# Design review: a nanobody against probable chorismate pyruvate-lyase

The target was the probable chorismate pyruvate-lyase of Psychromonas.

Target sequence: MFNQLLNIAASTQWQANISTQHCTQQVLSWLLDDSSLTNKLEGQCQEFNVQVKQQLNTNSTESTLSPYFPYPEKVLVREVLLYCDGVAHVFAQTEIPYSTLSDAQEKLANLGSESLGRVLFKNATLQRSKIEIAEFNIGSEIHAFSESLQQTCQHSLWARRSVFYIENKPLLVSEVFLPASGIYK

Starting nanobody, numbered sequentially along the chain: QLQLQESGPGLVKPSETLSLTCTVSGGSVTDTNATNRWIRQPPGKGLEWIGHINHSGETYWNPSLENRVTISVDTSKNQFSLKLSSVTAADTAVYYCARWVLVPSGNYWEPVWYRGQGTLVTVSS

Computed backbone of the complex, before any changes:
Amino acid sequence: MFNQLLNIAASTQWQANISTQHCTQQVLSWLLDDSSLTNKLEGQCQEFNVQVKQQLNTNSTESTLSPYFPYPEKVLVREVLLYCDGVAHVFAQTEIPYSTLSDAQEKLANLGSESLGRVLFKNATLQRSKIEIAEFNIGSEIHAFSESLQQTCQHSLWARRSVFYIENKPLLVSEVFLPASGIYK
Amino acid sequence: QLQLQESGPGLVKPSETLSLTCTVSGGSVTDTNATNRWIRQPPGKGLEWIGHINHSGETYWNPSLENRVTISVDTSKNQFSLKLSSVTAADTAVYYCARWVLVPSGNYWEPVWYRGQGTLVTVSS
Repeated sequence: MFNQLLNIAASTQWQANISTQHCTQQVLSWLLDDSSLTNKLEGQCQEFNVQVKQQLNTNSTESTLSPYFPYPEKVLVREVLLYCDGVAHVFAQTEIPYSTLSDAQEKLANLGSESLGRVLFKNATLQRSKIEIAEFNIGSEIHAFSESLQQTCQHSLWARRSVFYIENKPLLVSEVFLPASGIYK
Repeated sequence: QLQLQESGPGLVKPSETLSLTCTVSGGSVTDTNATNRWIRQPPGKGLEWIGHINHSGETYWNPSLENRVTISVDTSKNQFSLKLSSVTAADTAVYYCARWVLVPSGNYWEPVWYRGQGTLVTVSS
């Protein structure tokens, strides 16, 4: 049922400027933290694991990646779940254009169950775009996916994304905070 | 202001090598915050990435073009060049040089990209 890519990039309104009048400081502290989410989660649990849900190719003309890339090209899409103590906290989807992949191909090919965030944040001079924020309502595909993980809730799911630059070449990282995440506590 | 201009022959015979040069003005071809690229648009089709060269001289190309692509830099003339070998009629296209420049925006980085006007190259016997 969920062996196809989840549509998170084009299925909702992404905004770079959100009103703080409707977000708690708890929510903002998770959404706007520009440090490694992997390291943050790893520091908050006894056992941290990355599960690769899916990794396959798509065309950038069929996604919302086109504003971040100057031309259409083949894109590697990697979907993972970040587990804390056996419970999935974050769904992450990374879109990597083949032009970006060519510079990091060996590292990405050997990534396995390693977090891409851990690889990216090893460089102290990591460059990134402004963080964009979105909400996924009940009825969305990602919300239904969370239910398949035995995580039901009666609220929308927060998500964030930004473009990272490797050797001046872009990739898009999108993260959806699943119901078990601390952002909702 | 940064400008890019393509130059080279507009007609190339099949099996020969297509050769184009991009002249960069208003910036250096070796800027470490920039990437120099070649793209093309075949008639009636979308844009296609050909390849790029980074500031350290490393080159990369679209796997669909296999080993036919060579990209080089001439720092003394502030130019970068494309050679596409063994061309066929399928290589007829408008060829563009392009350049990504990363600029800071507060605590973040944003890309600004530039593209030349393009030059038509026809592969014809």

All structures and binding outcomes here came from prediction, and none was measured.

## The CDR loops and the target's Gln127–Lys130 segment

Versus the starting design, which was the first reference, the T35S, W100Y and P111Y variant was predicted to bind worse. In the reference, CDR3 Trp100 rested against target Tyr68, CDR1 Thr35 grazed target Glu167, Asn168 and Lys169, and CDR3 Pro111 just reached target Tyr165. The variant could not be placed reliably, so its contacts offered no explanation, and it was set aside.

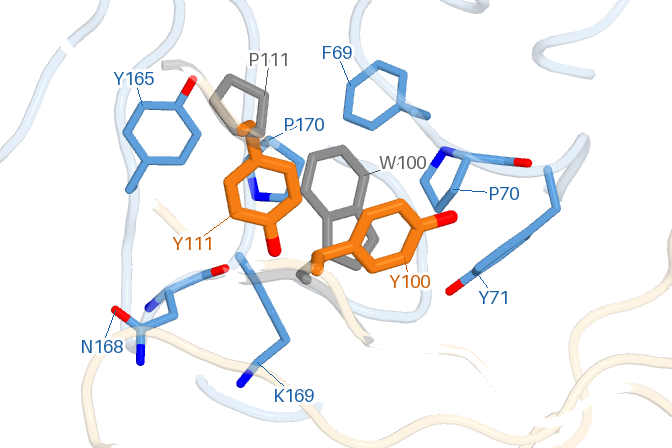
W100Y and P111Y laid onto the reference pose near target Phe69–Tyr71, Tyr165 and Asn168–Pro170, with old side chains gray, new ones orange and target residues blue. These views use one predicted model apiece and draw its polar contacts as dashes; the discussion ignores those that don't recur across predictions.

Owing to H52E, L102K and W113F, the modelled complex strengthened. CDR2 His52 had lain against target Ser99 and Lys169, whereas Glu52 formed a salt bridge with that lysine. In CDR3, Lys102 kept the leucine's contact with target Tyr165 and added hydrogen bonds to Gln127 and Asn168, while Phe113 reached target Tyr71 as well as Pro70. Binder Trp109 and Glu110 also gained hydrogen bonds to the target backbone. Better polar pairing plausibly helped, though no mutation was isolated. This variant became the reference.

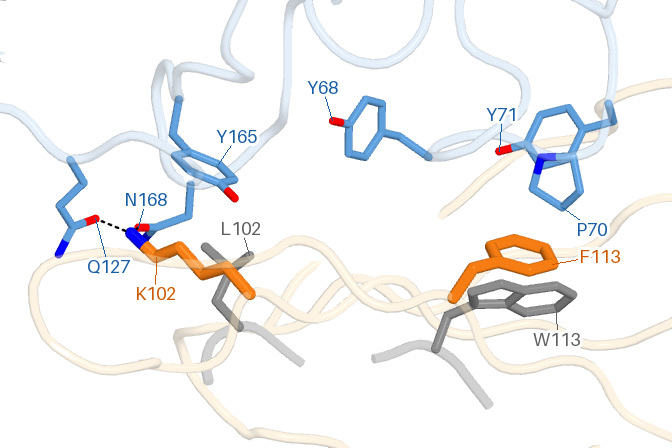
L102K and W113F with target Tyr68, Pro70, Tyr71, Gln127, Tyr165 and Asn168.

Next came R37G, Y60H and Y108G, which greatly hurt predicted binding. In the reference, CDR1 Arg37 hydrogen-bonded to target Tyr71 and Ser99 and paired with Glu73. CDR2 Tyr60 met target Ser102 and hydrogen-bonded to Asp103, and CDR3 Tyr108 lay along target Ser129 and Lys130. No dependable complex emerged, and this variant alone could not show which loss mattered.

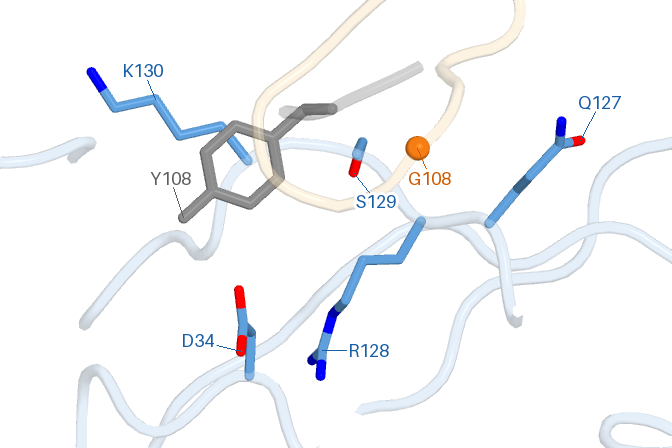
Y108G laid onto the reference pose beside target Asp34 and Gln127–Lys130.

Predicted engagement of the target waned sharply with Y108G alone. Glycine left no side chain to cover target Ser129 and Lys130, and the binder's placement was again uncertain. Lost aromatic packing was a likely cause, perhaps compounded by a more flexible loop. This mutation could account for the preceding result without the other two, and neither variant was kept.

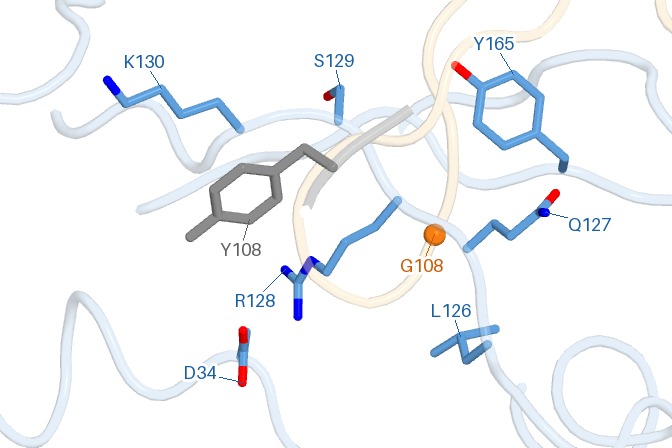
Y108G superimposed on the reference pose near target Leu126–Lys130 and Tyr165.

## Around target Lys169 and Tyr165

Versus the reference, the R37Y, E52D and Y60R variant was predicted to bind better. Binder Tyr37 gave up the arginine's polar contacts and leaned on target Ser99, while the shorter Asp52 preserved the salt bridge to target Lys169. Binder Arg60 stayed against target Ser102 and Asp103, replacing the tyrosine's hydrogen bond to Asp103 with a salt bridge. That pairing may have contributed, although binder Glu58 also came near the like-charged target Glu167. All three mutations were carried forward.

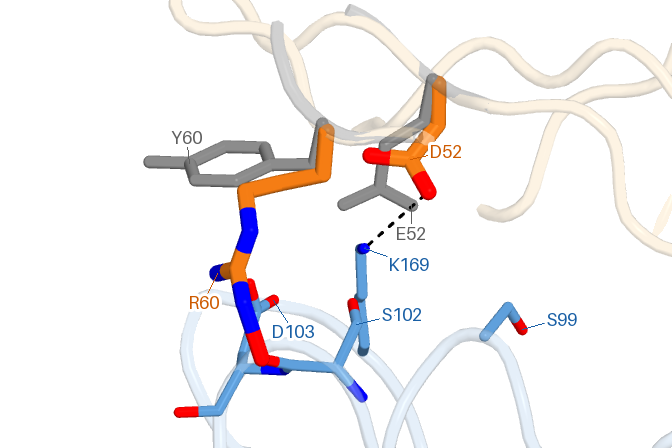
Y60R and E52D with target Ser99, Ser102, Asp103 and Lys169, the old binder laid onto the new pose.

With W109F, E110T and P111V, the computed complex weakened greatly. In the reference, binder Trp109 lay against target Gln127 and Tyr165 and paired its backbone with those of Arg128 and Ser129. Binder Glu110 hydrogen-bonded to the backbone of target Lys130, and binder Pro111 sat against target Tyr68 and Val163. The variant had no trustworthy pose. Replacing consecutive residues, including a rigid proline, may have disturbed the CDR3 shape needed for backbone pairing.

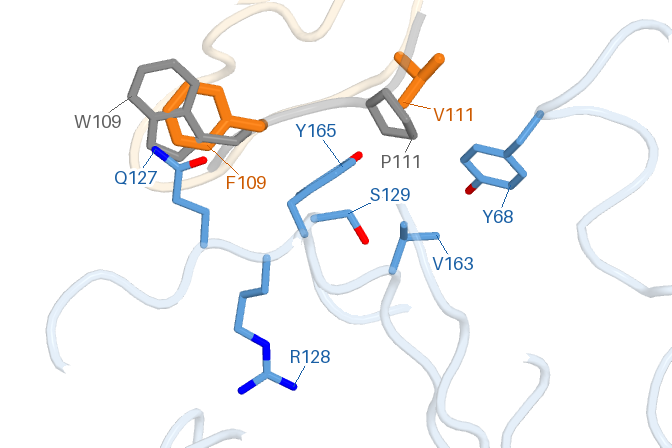
W109F and P111V with target Tyr68, Gln127–Ser129, Val163 and Tyr165.

The next mutation was Y37E, and it greatly helped predicted binding. Where binder Tyr37 had touched target Ser99, Glu37 joined binder Asp52 in pairing with target Lys169. Nearby in CDR1, the Ala34 backbone gained a hydrogen bond to target Asn168, and Thr35 gained bonds to target Asn168 and the Glu167 backbone. Either the new charge or the removal of a bulky ring could have let the loop settle. This variant became the reference.

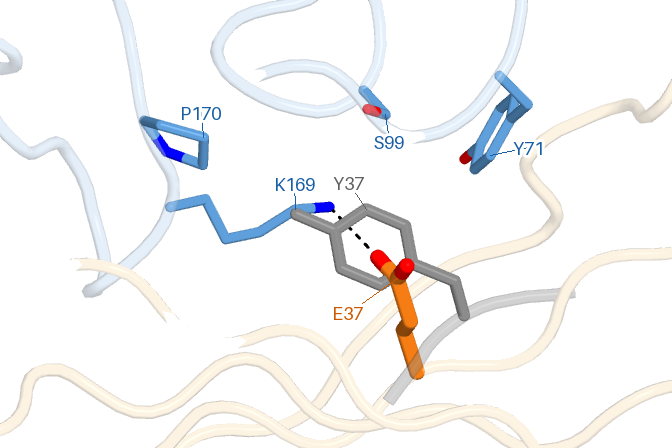
Y37E with target Tyr71, Ser99, Lys169 and Pro170.

Modelled engagement by the T35H variant fell steeply. Binder His35 still touched target Lys169, but traded the threonine's hydrogen bonds for a bond to the target Asn168 backbone. The bonds from binder Ala34 to target Asn168 and from binder Asn54 to target Glu167 also disappeared. The imidazole ring was probably too large for this close polar fit.

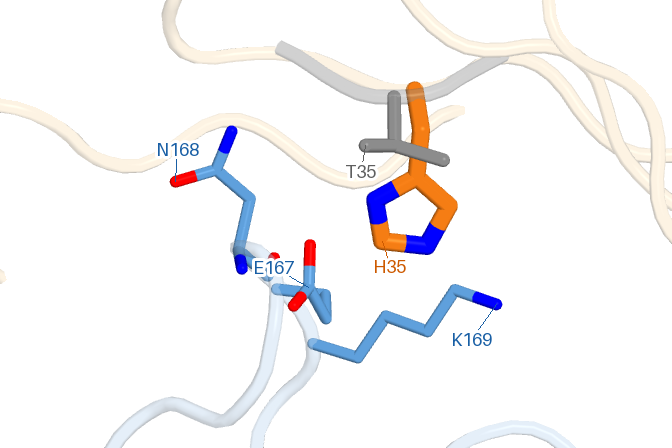
T35H with target Glu167, Asn168 and Lys169.

Versus the reference, E37G was predicted to bind about equally well. Binder Gly37 lost the salt bridge to target Lys169 and made no lasting contact, while packing shifted elsewhere, with binder Trp49 reaching target Ser102. The bridge therefore appeared dispensable, and the large gain from Y37E probably owed more to removing tyrosine than to adding charge. The reference kept Glu37.

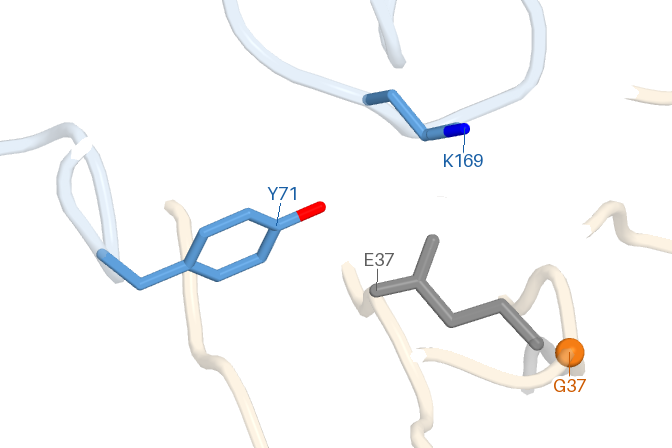
E37G with target Tyr71 and Lys169.

## CDR3 between target Pro70 and Lys130

Owing to N33M, Y108E and F113I, the predicted complex weakened severely. Binder Asn33 had only brushed target Asn168, but binder Tyr108 had covered target Arg128 through Lys130, and binder Phe113 had covered target Pro70 and Tyr71. The variant's position on the target was unresolved. Given the Y108G result, losing Tyr108 was the leading suspect, even with an acid offered to a basic segment.

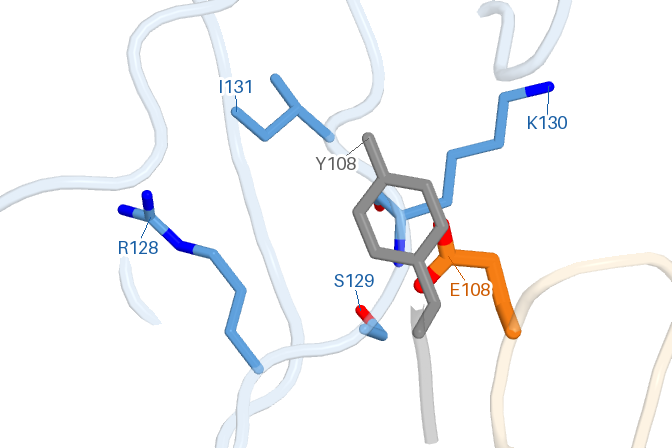
Y108E with target Arg128, Ser129, Lys130 and Ile131.

W100D came next, and it badly hurt predicted binding. Binder Trp100 had spread across target Pro70, Lys169 and Pro170, whereas Asp100 made only a salt bridge to the lysine. Binder Thr35 also lost its hydrogen bond to target Asn168. Another acid at an already paired lysine apparently could not replace a broad ring resting on nonpolar prolines.

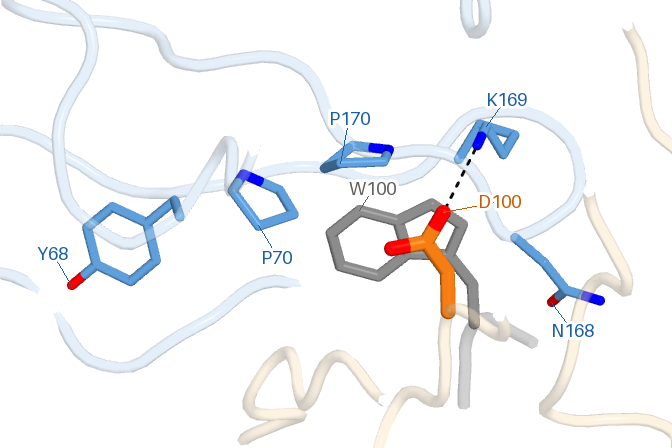
W100D with target Tyr68, Pro70 and Asn168–Pro170.

Computed engagement by the F113Y variant persisted essentially unchanged. Binder Tyr113 stayed on target Pro70, although it no longer made the phenylalanine's contact with target Tyr71. The shared ring seemed sufficient, and the hydroxyl brought no evident benefit. Phe113 remained in the reference.

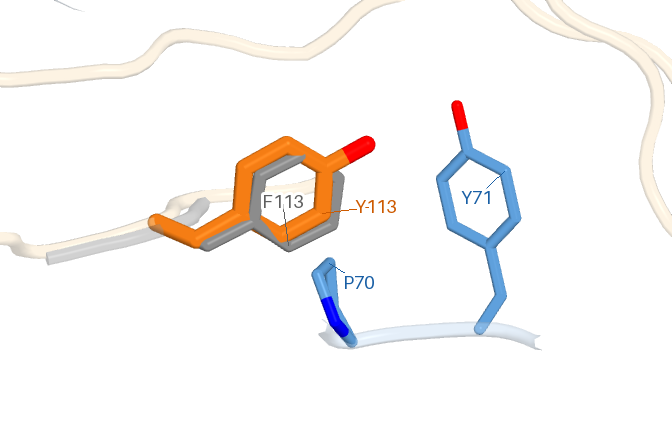
F113Y with target Pro70 and Tyr71.

Compared with the reference, E110L was expected to bind worse. Binder Glu110 had lain against target Ser129 and hydrogen-bonded to the Lys130 backbone, while Leu110 made only glancing contact with target Tyr165. A leucine side chain cannot accept that bond, which probably explained part of the loss. Farther away, framework Pro63 lost touch with target Tyr98 and Ser102.

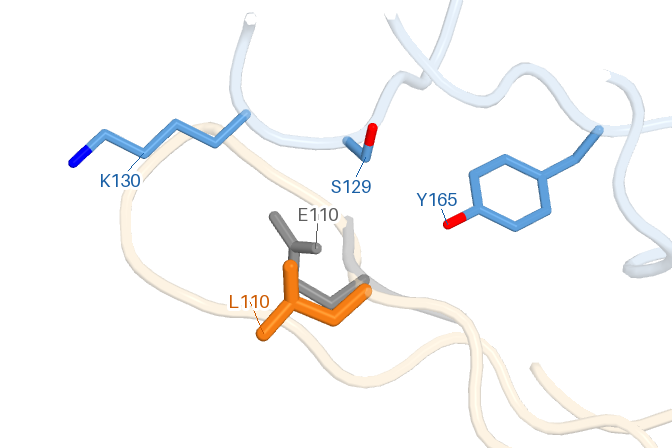
E110L with target Ser129, Lys130 and Tyr165.

## The target's Asn168 loop and the surrounding surface

With T32D, R60I and F113H, the modelled complex became far weaker. Binder Asp32 lost the backbone hydrogen bond that Thr32 had made to target Asn168. In this reference, binder Arg60 bonded to the backbone of target Ser99 and Thr100 and touched Glu167, whereas Ile60 merely rested on Ser99. Binder His113 left target Pro70 and only skimmed Tyr71. Binder Ala34 and Thr35 also lost their hydrogen bonds, suggesting a broad loosening that could not be assigned to one mutation.

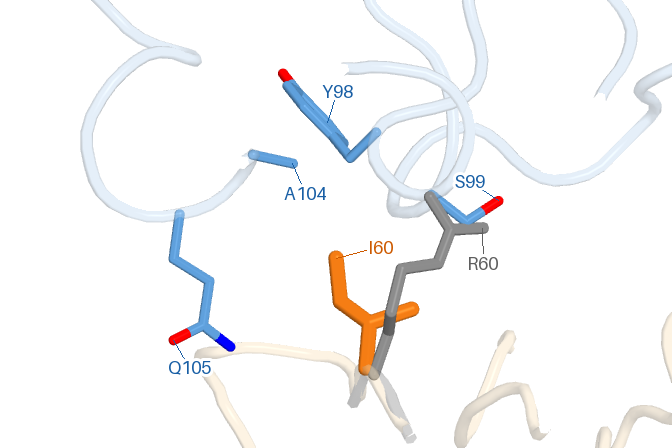
R60I with target Tyr98, Ser99, Ala104 and Gln105, the old binder laid onto the new pose.

Another variant combined T32S, W100Y and F113L, which greatly reduced predicted binding. Binder Ser32 kept the backbone bond to target Asn168. Binder Tyr100 retained target Pro170 and bonded to the Tyr68 backbone but left Pro70 and Lys169, while binder Leu113 held only target Pro70. The hydrogen bonds of binder Ala34 and Thr35 vanished again. Smaller side chains in CDR3 may have altered how CDR1 sat, but their effects were not separated.

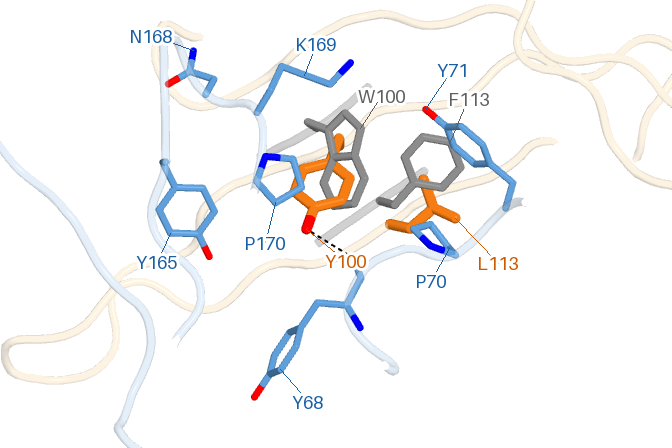
W100Y and F113L with target Tyr68, Pro70, Tyr71, Tyr165 and Asn168–Pro170.

Predicted engagement by the W100I, K102L and F113H variant waned. Binder Ile100 kept none of the tryptophan's steady contacts. Binder Leu102 stayed against target Tyr165 and Asn168 without the lysine's hydrogen bonds, and binder His113 touched target Pro70 and bonded to the Pro67 backbone. Binder Trp109 also lost its backbone pairing with target Ser129. The contacts did not clearly explain why this combination cost less than W100D alone.

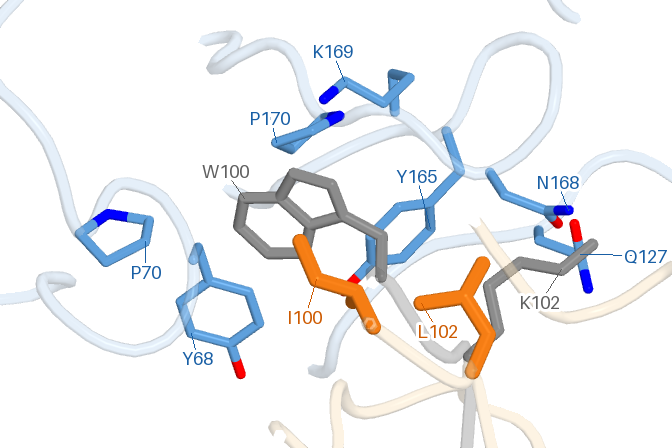
K102L and W100I with target Tyr68, Pro70, Gln127, Tyr165 and Asn168–Pro170.

Versus the reference, the A34S, T35V and Y108V variant was predicted to bind far worse. Binder Ala34 had bonded through its backbone to target Asn168. Valine at binder position 35 matched threonine's shape but lacked its hydroxyl beside target Glu167 and Asn168, and at 108 it removed the ring from target Arg128 through Lys130. No reliable pose was obtained, but the result agreed with every other replacement of Tyr108.

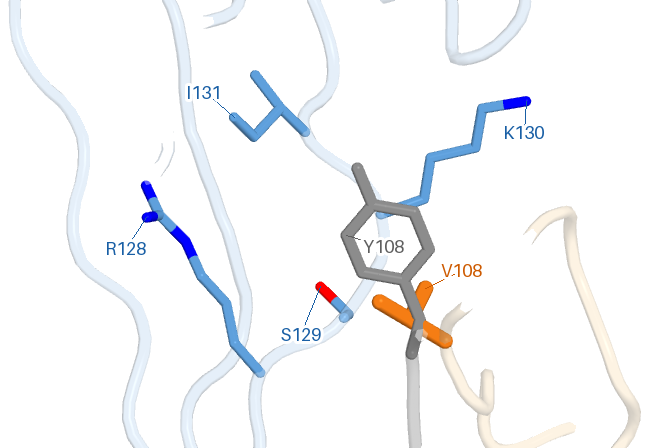
Y108V with target Arg128, Ser129, Lys130 and Ile131.

## The whole interface

The best design overall was the reference established by Y37E, which differed from the start by R37E, H52D, Y60R, L102K and W113F. It was predicted to bind far better than the start, and its interface was modelled with confidence.

Final nanobody: QLQLQESGPGLVKPSETLSLTCTVSGGSVTDTNATNEWIRQPPGKGLEWIGDINHSGETRWNPSLENRVTISVDTSKNQFSLKLSSVTAADTAVYYCARWVKVPSGNYWEPVFYRGQGTLVTVSS

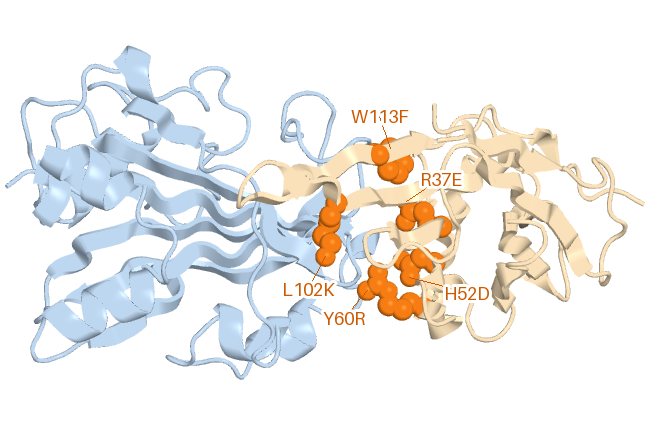
The final complex, with the target pale blue, the binder pale orange and side chains that differ from the start as orange spheres.

The predictions favored large aromatic side chains in CDR3: Tyr108 along target Arg128 through Lys130, and Trp100 across target Pro70, Lys169 and Pro170. They also favored small, polar Thr35 against target Glu167 and Asn168, and a hydrogen-bond acceptor, Glu110, facing the target Lys130 backbone. Single mutations supported each of these choices. At binder position 113, phenylalanine and tyrosine served about equally against target Pro70.

Other preferences rested on combined mutations and were less certain. They included an acid at binder position 52 for target Lys169, Arg60 near target Ser99 and Thr100, Lys102 reaching target Gln127 and Asn168, and an intact Trp109–Pro111 stretch for pairing with the target backbone.

The predictions disfavored stripping the rings from binder positions 100 and 108, placing histidine at 35 or leucine at 110, and putting tyrosine at 37, where glutamate and glycine were both acceptable. A salt bridge to target Lys169 was a poor guide by itself: the one from Glu37 could be removed at little predicted cost, and the one from Asp100 did not make up for the lost tryptophan.